Researcher: The site features a loop phenylalanine with several binder side chains gathered around it. It belongs to an Immunity protein 35 domain-containing protein from Flavobacteriales, and the binder is a nanobody.

The target sequence is: MHTKEQARAKMQRFVDYQNNLIVWNGRGEPDVVIYDHLTEDHPFGWVFYWQVKNIKEDFSNFLAGNGPIIIERDTLNVYKMMTAISTEENIELYKKDKNKLLQLEEDQDGFFDPVNT

The starting nanobody is: QVKLQESGGGLVQPGESLTLSCAVSVRLSSDYVEGWYRQAPGKQREMVASISTYKITLYLDSVKGRFTVSRDNTKNTVKLQMNSLKPEDTAIYYCNAKDFRGGGRDDYWGQGTQVTVSS

The two are predicted to dock like this:
């Protein structure tokens, strides 16, 4: 059993990794953050929402492909939601067959998507 | 094809409230941002309020605290609650959806609904 604070700390490391990729690839200042007021608490764990902090009015900096992150209460395992289906559908898929969701692995160098590394 | 249909515009007095609704023909849980824009005569169209599929909202500074954008998941509608209306809020209000799927961005617009606040 883990706490919300432990899960959020792991989510913050995921966001830090995403911000490092932005700097590395685009030389801009990183501003991706956790939207804490949207965090969901479920029996299985937490759903975290993430996006750039200051979305421009023209949406030129809007982060796409940023599916919400499931972090499991029992393991702190990390799953990324699919953007092709709703958040509600993703949660039902997780409960039914979580192997259909992309599990992310944290190592000393960051978070890996084992399909796209 | 995304189709947008606004309703709820009208003539009101300063300080009154009005609710705009936008019926959205397709609700997708992917990379969409839905919202409201307005255009007053002689001015450029401006973003008033937007809401993403992941619940993130943006507001024009002059409407913060007075206007609230929300999504009705059961009816596939986006609503704009406008409180404490002022004459400077008079404009044609347009519903908008931005589709970020596939790395591009497509914009879809409604026909607009007139909001008039008496001076």
């Amino acid at each position: 059993m883990h706490t919300k604070e432990q899960a959020r700390a792991k989510m913050q490391r995921f966001v830090d990794y995403q911000n490092n990729l932005i700097v590395w690839n685009g030389r801009g200042e990183p501003d991706v953050v956790i939207y804490d007021h949207l965090t969901e608490d479920h029996p299985f764990g937490w759903v975290f929402y993430w996006q750039v902090k200051n979305i421009k009015e023209d949406f030129s900096n809007f982060l796409a492909g940023n599916g919400p992150i499931i972090i499991e209460r029992d393991t702190l395992n990390v799953y990324k939601m699919m953007t092709a289906i709703s958040t509600e559908e993703n949660i039902e898929l997780y409960k039914k067959d979580k192997n259909k969701l992309l599990q992310l692995e944290e190592d000393q160098d960051g978070f890996f998507d084992p399909v796209n590394t | 094809q995304v189709k947008l249909q606004e309703s709820g515009g009208g003539l009101v007095q300063p300080g009154e409230s009005l609710t705009l609704s936008c019926a959205v023909s397709v609700r997708l849980s992917s990379d969409y941002v839905e919202g409201w824009y307005r255009q007053a005569p002689g001015k450029q169209r401006e973003m008033v309020a937007s809401i993403s599929t992941y619940k993130i909202t943006l507001y024009l500074d002059s409407v913060k605290g007075r206007f609230t954008v929300s999504r009705d998941n059961t009816k596939n509608t986006v609503k704009l609650q406008m409180n404490s209306l002022k004459p400077e809020d008079t404009a044609i209000y347009y519903c908008n959806a931005k589709d970020f799927r596939g790395g591009g961005r497509d914009d879809y617009w409604g026909q607009g609904t007139q909001v008039t606040v008496s001076s």

Modeller: That residue is the target's Phe59, met by the binder's Val33, Ser50, Leu58 and Lys98. Numbering runs sequentially along each chain, with no antibody scheme. Every structure and outcome here is computed, and none is measured.

Researcher: The binder's Ser30, in CDR1, rests against the target's Thr83 and shares a backbone hydrogen bond with it. Assess whether S30G damages binding.

Modeller: It doesn't; predicted binding improves, and this candidate becomes the running best. Gly30 keeps the backbone bond, and the binder's Phe100 gains contact with the target's Phe59. Losing the side chain may let the loop settle more comfortably.

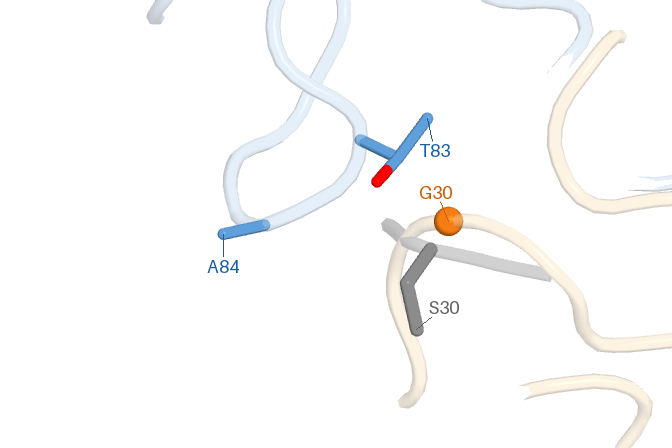
S30G beside the target's Thr83 and Ala84, with the old side chain gray, the new one orange and target residues blue. In every panel, a dashed line is a polar contact in that particular model; the discussion ignores those that don't recur across predictions.

Researcher: The binder's Asp31 touches the target's Ala64 and hydrogen-bonds to the Gly65 backbone, while Leu58 in CDR2 lies against the target's Ile55 and Phe59. Would one anticipate D31E+L58K to bind less well than the running best?

Modeller: Yes, much weaker binding is anticipated. Glu31 switches to the target's Thr83. Lys58 bonds to the Ile55 backbone and reaches Glu57, but leaves Phe59, as does the binder's Ser50. Uncovering that ring could be costly, though either replacement may be responsible.

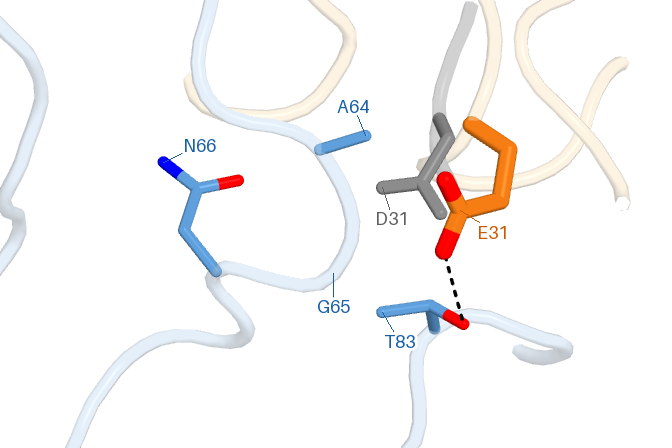
D31E with the target's Ala64, Gly65, Asn66 and Thr83.

Researcher: Tell me what D31A alone does to affinity, given Asp31's contacts with the target's Ala64 and Gly65.

Modeller: It lowers predicted affinity. Ala31 still touches Ala64, but a methyl group cannot accept a hydrogen bond from the Gly65 backbone, which probably explains the loss.

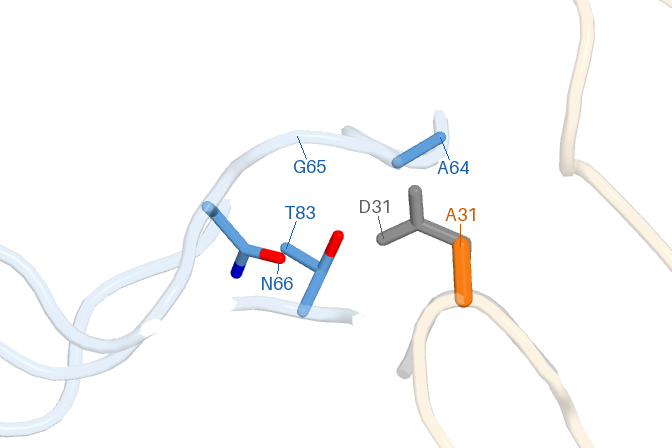
D31A with the target's Ala64, Gly65, Asn66 and Thr83.

Researcher: The binder's Val33, in CDR1, sits against the target's Phe59 and Phe62. Is V33L likely to make the binder stickier?

Modeller: No, it is predicted to be less sticky. Leu33 reaches both rings, but the binder's Ser52 loses touch with Phe62. In this setting the longer side chain may disturb its neighbours.

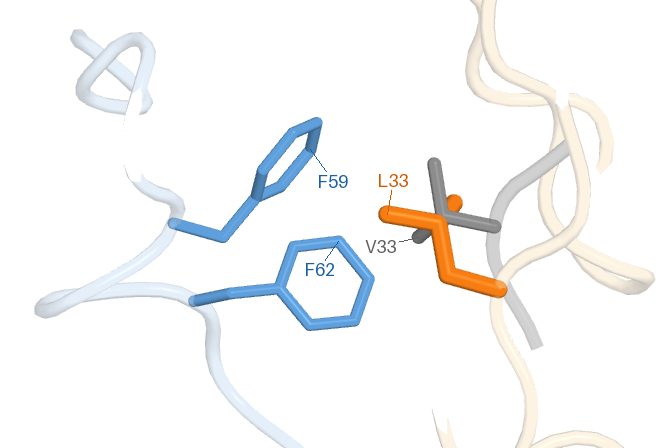
V33L with the target's Phe59 and Phe62.

Researcher: Arg27, in the binder's CDR1, has no lasting contact with the target in the running best. Is R27N harmful or helpful?

Modeller: Neither, by the predictions. Asn27 finds no regular partner either, so the interface seems indifferent to this charge for now. Arg27 stays.

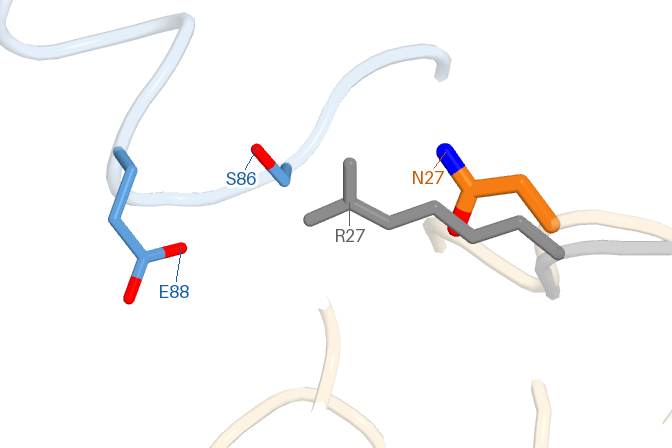
R27N near the target's Ser86 and Glu88.

Researcher: The binder's Tyr54, in CDR2, lies across the target's Tyr49, Asn66, Gly67 and Pro68. Arg105 in CDR3 hydrogen-bonds to the backbone of the target's Asp58. Assess whether Y54I+R105F damages binding.

Modeller: It does; predicted binding suffers badly. Ile54 keeps only Asn66 and Pro68, while Phe105 cannot make the hydrogen bond and just grazes Phe59. Contacts also shift elsewhere in CDR1 and CDR2. I suspect the lost aromatic contact with Tyr49, but this pair cannot establish that.

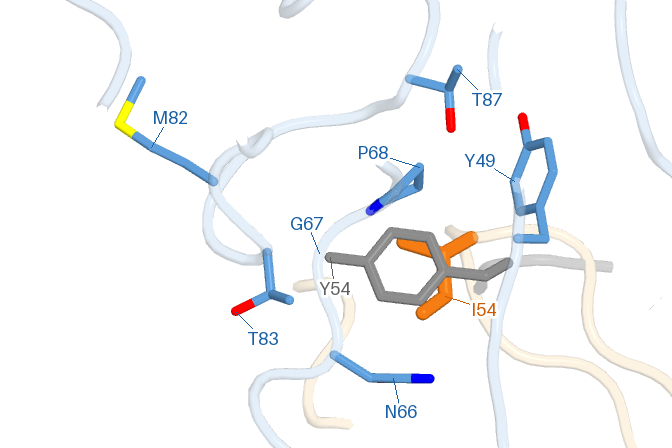
Y54I with the target's Tyr49, Asn66, Gly67 and Pro68.

Researcher: The binder's Ile56, in CDR2, touches the target's Tyr35 and Gln51, and Lys98 in CDR3 leans on Phe59. Would one anticipate I56V+K98R to bind less well than the running best?

Modeller: Yes, far weaker binding is anticipated. Val56 retains both partners with a smaller side chain. Arg98 only brushes Asp58 and Phe59, and the binder's Arg105 loses its bond to Asp58. The broad guanidinium group may fit poorly beside the ring, although the valine could contribute too.

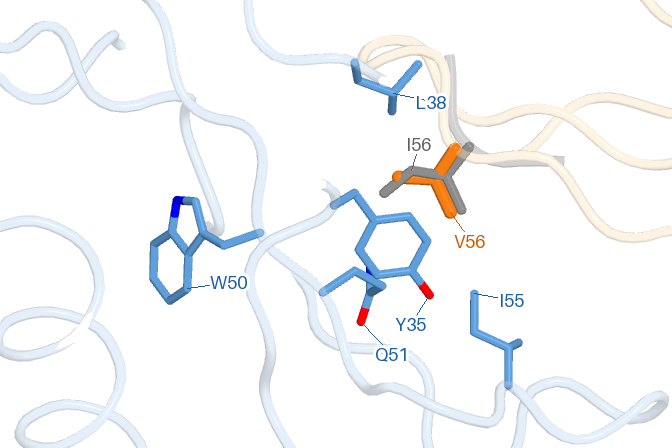
I56V with the target's Tyr35, Leu38, Gln51 and Ile55.

Researcher: The binder's Lys55, in CDR2, touches the target's Leu38 and Tyr49 and forms a salt bridge with Glu40. Arg105 has its bond to the Asp58 backbone. Tell me what K55G+R105Q does to affinity.

Modeller: It raises predicted affinity, making this the running best. Gly55 has no stable contact, and Gln105 merely skims Asp58 and Phe59. The binder's Asp31 gains a hydrogen bond and packing with Thr83, while Ser52 loosens from Phe62 and Tyr54 from Gly67. Glycine might ease the CDR2 turn, and exposed salt bridges often contribute little, but neither replacement can be credited alone.

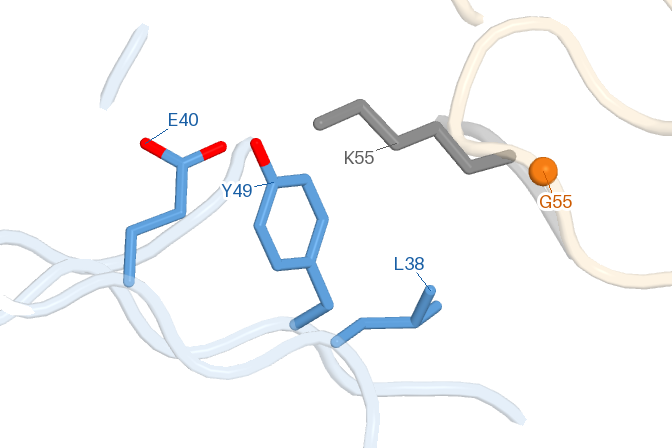
K55G with the target's Leu38, Glu40 and Tyr49.

Researcher: Asp106, in the binder's CDR3, makes no persistent contact with the target. Is D106Y likely to make the binder stickier?

Modeller: No, predicted binding is about the same. Tyr106 finds no partner either, and a ring presumably adds little with nothing to rest on. Asp106 stays.

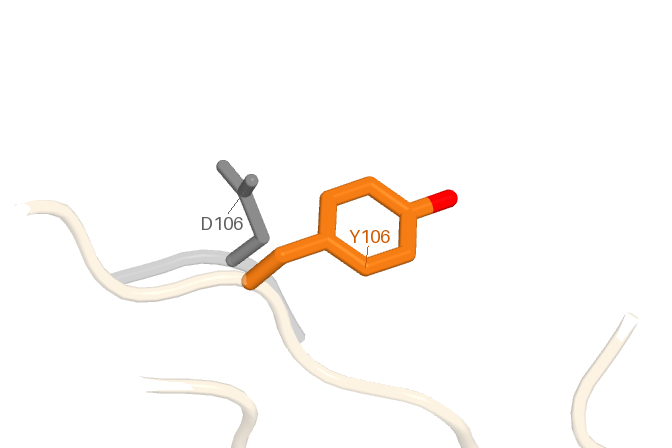
D106Y, with no target residue close enough to be drawn.

Researcher: The binder's Tyr54 now rests on the target's Tyr49 and Pro68. Is Y54N harmful or helpful?

Modeller: Very harmful, according to the predictions. Asn54 keeps Tyr49 but loses Pro68. A small polar amide probably cannot replace a flat ring spanning both.

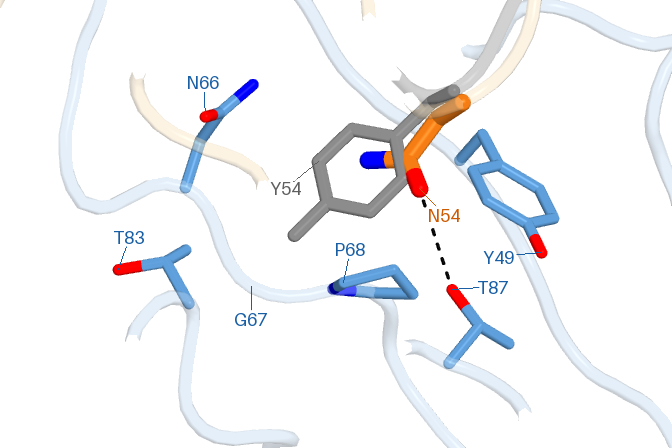
Y54N with the target's Tyr49, Asn66, Gly67 and Pro68.

Researcher: Val33 still contacts the target's Phe59 and Phe62, now in a binder carrying Gly55 and Gln105. Assess whether V33L damages binding here.

Modeller: It doesn't; predicted binding is stable. Leu33 meets both rings. The binder's Ser50 loses Phe59, but Gln105 settles against it and bonds to the backbones of Asp58 and Phe59. That may compensate, and it suggests that leucine's cost depends on its surroundings. With no gain, Val33 stays.

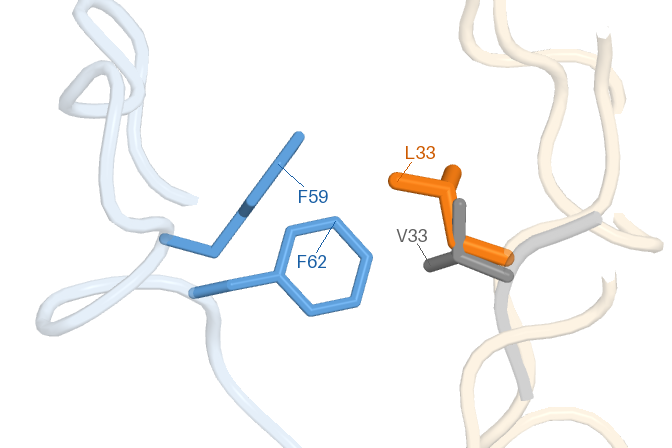
V33L with the target's Phe59 and Phe62.

Researcher: The binder's Gly30 has its backbone bond to the target's Thr83, and Tyr54 covers Tyr49 and Pro68. Would one anticipate G30K+Y54W to bind less well than the running best?

Modeller: Yes, much weaker binding is anticipated. No reliable pose emerges, so there are no new contacts to interpret. Both replacements add bulk at the interface, and either could disrupt the fit.

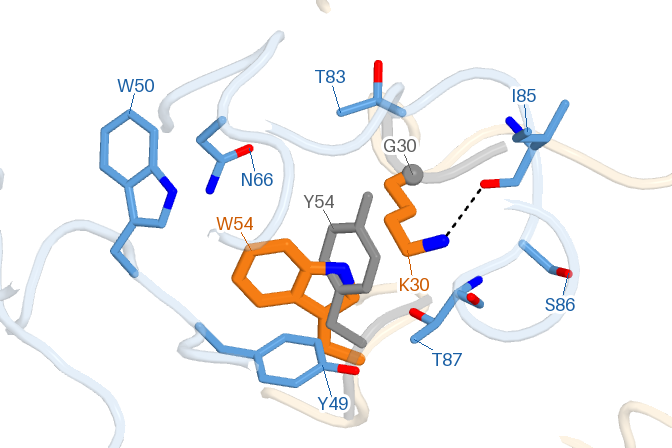
G30K+Y54W with the target's Tyr49, Asn66, Thr83 and Thr87.

Researcher: Ser29, in the binder's CDR1, only grazes the target's Thr83 and Ala84. Tell me what S29I does to affinity.

Modeller: It raises predicted affinity, and this candidate is the new running best. Ile29 nestles against the target's Ile85. A branched hydrocarbon side chain can shield nonpolar surface that serine does not reach, which is the likely benefit.

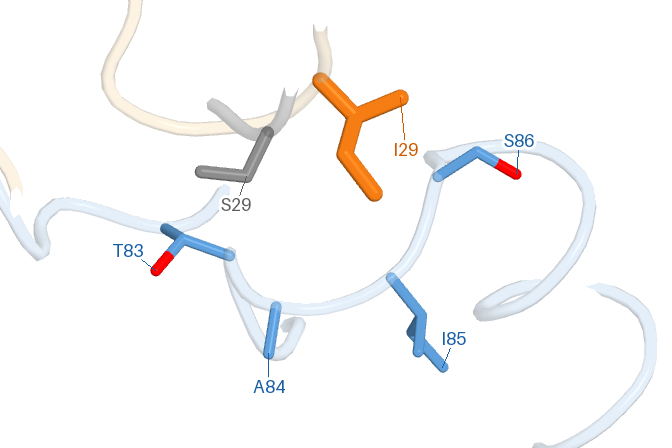
S29I with the target's Thr83, Ala84, Ile85 and Ser86.

Researcher: Next to Ile29, the binder's Gly30 now has only a light touch on the target's Thr83. Is G30S, restoring the starting residue, likely to make the binder stickier?

Modeller: No, it is predicted to be far less sticky, and no dependable pose is found. The starting design accommodates serine, so the replacements adopted since may leave the loop more reliant on glycine's small size or backbone freedom.

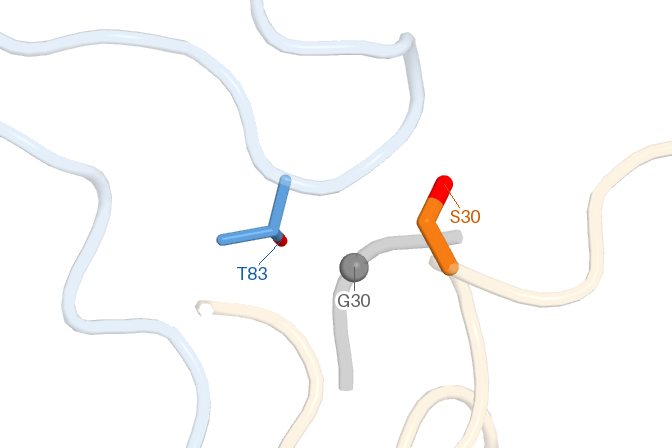
G30S, laid onto the earlier design's pose, beside the target's Thr83.

Researcher: The binder's Ser52, in CDR2, just brushes the target's Phe62. Is S52G harmful or helpful?

Modeller: Harmful in the predictions, and markedly so. Gly52 has no consistent contact, but losing so faint a touch hardly explains the drop. Serine may help hold CDR2 in shape.

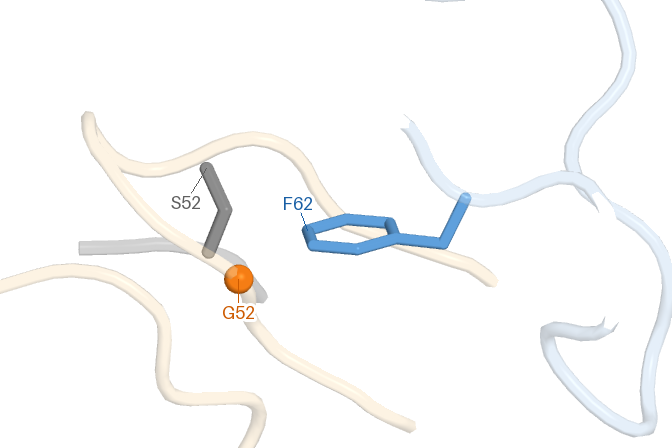
S52G beside the target's Phe62.

Researcher: Return to the binder's Gly30 and its light contact with the target's Thr83. Assess whether G30I damages binding.

Modeller: It does; predicted binding suffers greatly. Ile30 touches Pro68, Thr83, Ser86 and Thr87, and makes backbone bonds with Thr83 and Ile85. Yet the binder's Tyr54 loses Pro68, and Asp31 loses Ala64. The new side chain seems to displace better interactions, so a busier interface need not be a stronger one.

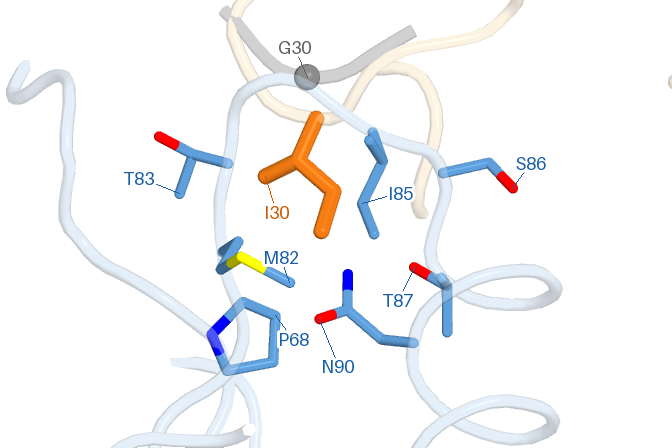
G30I with the target's Pro68, Thr83, Ile85, Ser86 and Thr87.

Researcher: The binder's Ile29 rests on the target's Ile85, and Gln105 skims Asp58 and Phe59. Would one anticipate I29F+Q105R to bind less well than the running best?

Modeller: No, comparable binding is anticipated. Phe29 spreads over Ala84, Ile85 and Ser86, and Arg105 regains the Asp58 backbone bond. Both positions may be tolerant, or the effects may cancel. Neither replacement is carried forward.

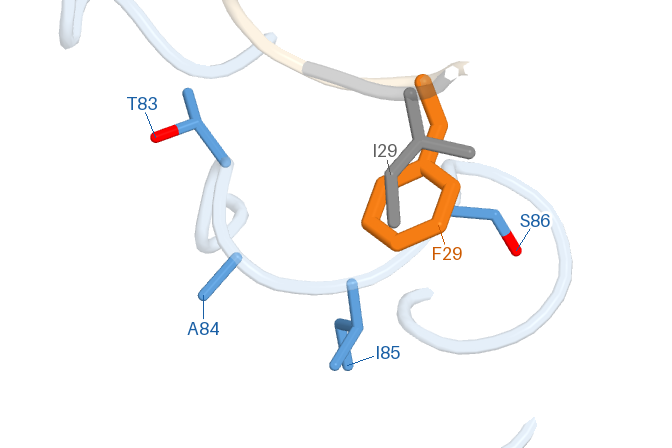
I29F with the target's Thr83, Ala84, Ile85 and Ser86.

Researcher: With the binder's Tyr54 still lying on the target's Tyr49 and Pro68, tell me what Y54R does to affinity.

Modeller: It sharply lowers predicted affinity, leaving no trustworthy pose. A flexible, charged side chain is probably a poor substitute for a rigid ring on this largely nonpolar patch.

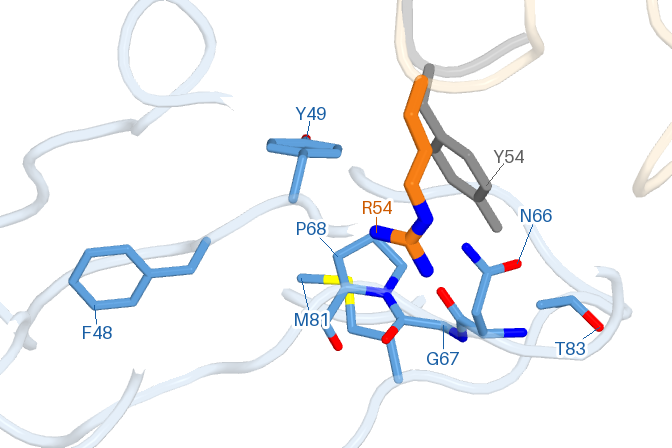
Y54R, laid onto the earlier design's pose, with the target's Tyr49, Asn66, Gly67 and Pro68.

Researcher: Again the binder's Gly30 lightly touches the target's Thr83, and Tyr54 spans Tyr49 and Pro68. Is G30W+Y54L likely to make the binder stickier?

Modeller: No, it is predicted to be much less sticky. Trp30 reaches Tyr49, Pro68 and Thr83 and hydrogen-bonds to Asn66, while Leu54 keeps only Tyr49. The binder's Arg27 shifts a salt bridge from the target's Glu88 to Glu89. A ring supplied from position 30 apparently cannot stand in for Tyr54, though the two effects are not separable.

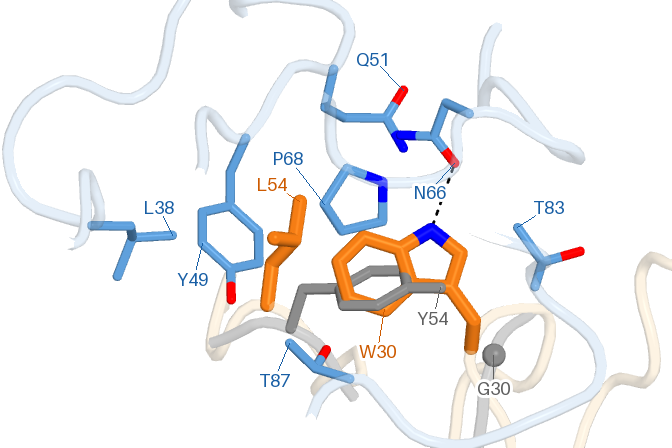
G30W+Y54L with the target's Tyr49, Asn66, Pro68 and Thr83.

Researcher: Which design comes out best overall?

Modeller: The one carrying S29I+S30G+K55G+R105Q. It is predicted to bind far better than the start, with a confidently modelled interface.

Its sequence is: QVKLQESGGGLVQPGESLTLSCAVSVRLIGDYVEGWYRQAPGKQREMVASISTYGITLYLDSVKGRFTVSRDNTKNTVKLQMNSLKPEDTAIYYCNAKDFRGGGQDDYWGQGTQVTVSS

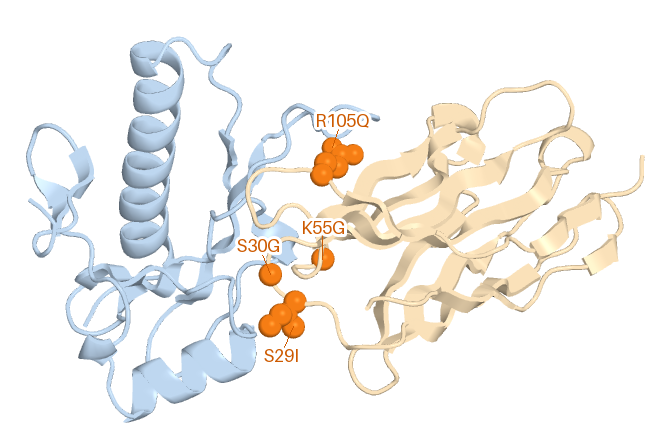
The final complex, with the target pale blue, the binder pale orange and side chains that differ from the start as orange spheres.

Researcher: What does this target want from a binder?

Modeller: The predictions favor nonpolar cover for the target's Phe59 and Phe62, supplied by the binder's Val33 and Phe100, with Ser50, Leu58 and the long stem of Lys98 also around Phe59. They favor tyrosine at binder position 54 across the target's Tyr49 and Pro68, and a hydrophobic residue at 29 against Ile85. A short carboxylate at 31 suits the Gly65 backbone and Thr83. Glycine does best at 30, and serine is preferred to glycine at 52. The binder's Ile56 covers the target's Tyr35 and Gln51, though its share is never isolated.

Charge at the edges looks less important. The binder's Arg27 ends up paired with the target's Glu88, but is replaceable at an earlier stage. Position 106 tolerates tyrosine, and the favored design, with Gly55 and Gln105, does without the salt bridge to Glu40.

The predictions argue against giving position 30 a side chain, replacing Tyr54, or stripping the side chain from Asp31 or Ser52. Enlarging Val33 brings no gain, and changes to Leu58 or Lys98 deserve caution, although each appears only in a pair. Above all, they disfavor new contacts that come at the expense of those around the target's Phe59, Tyr49 and Pro68.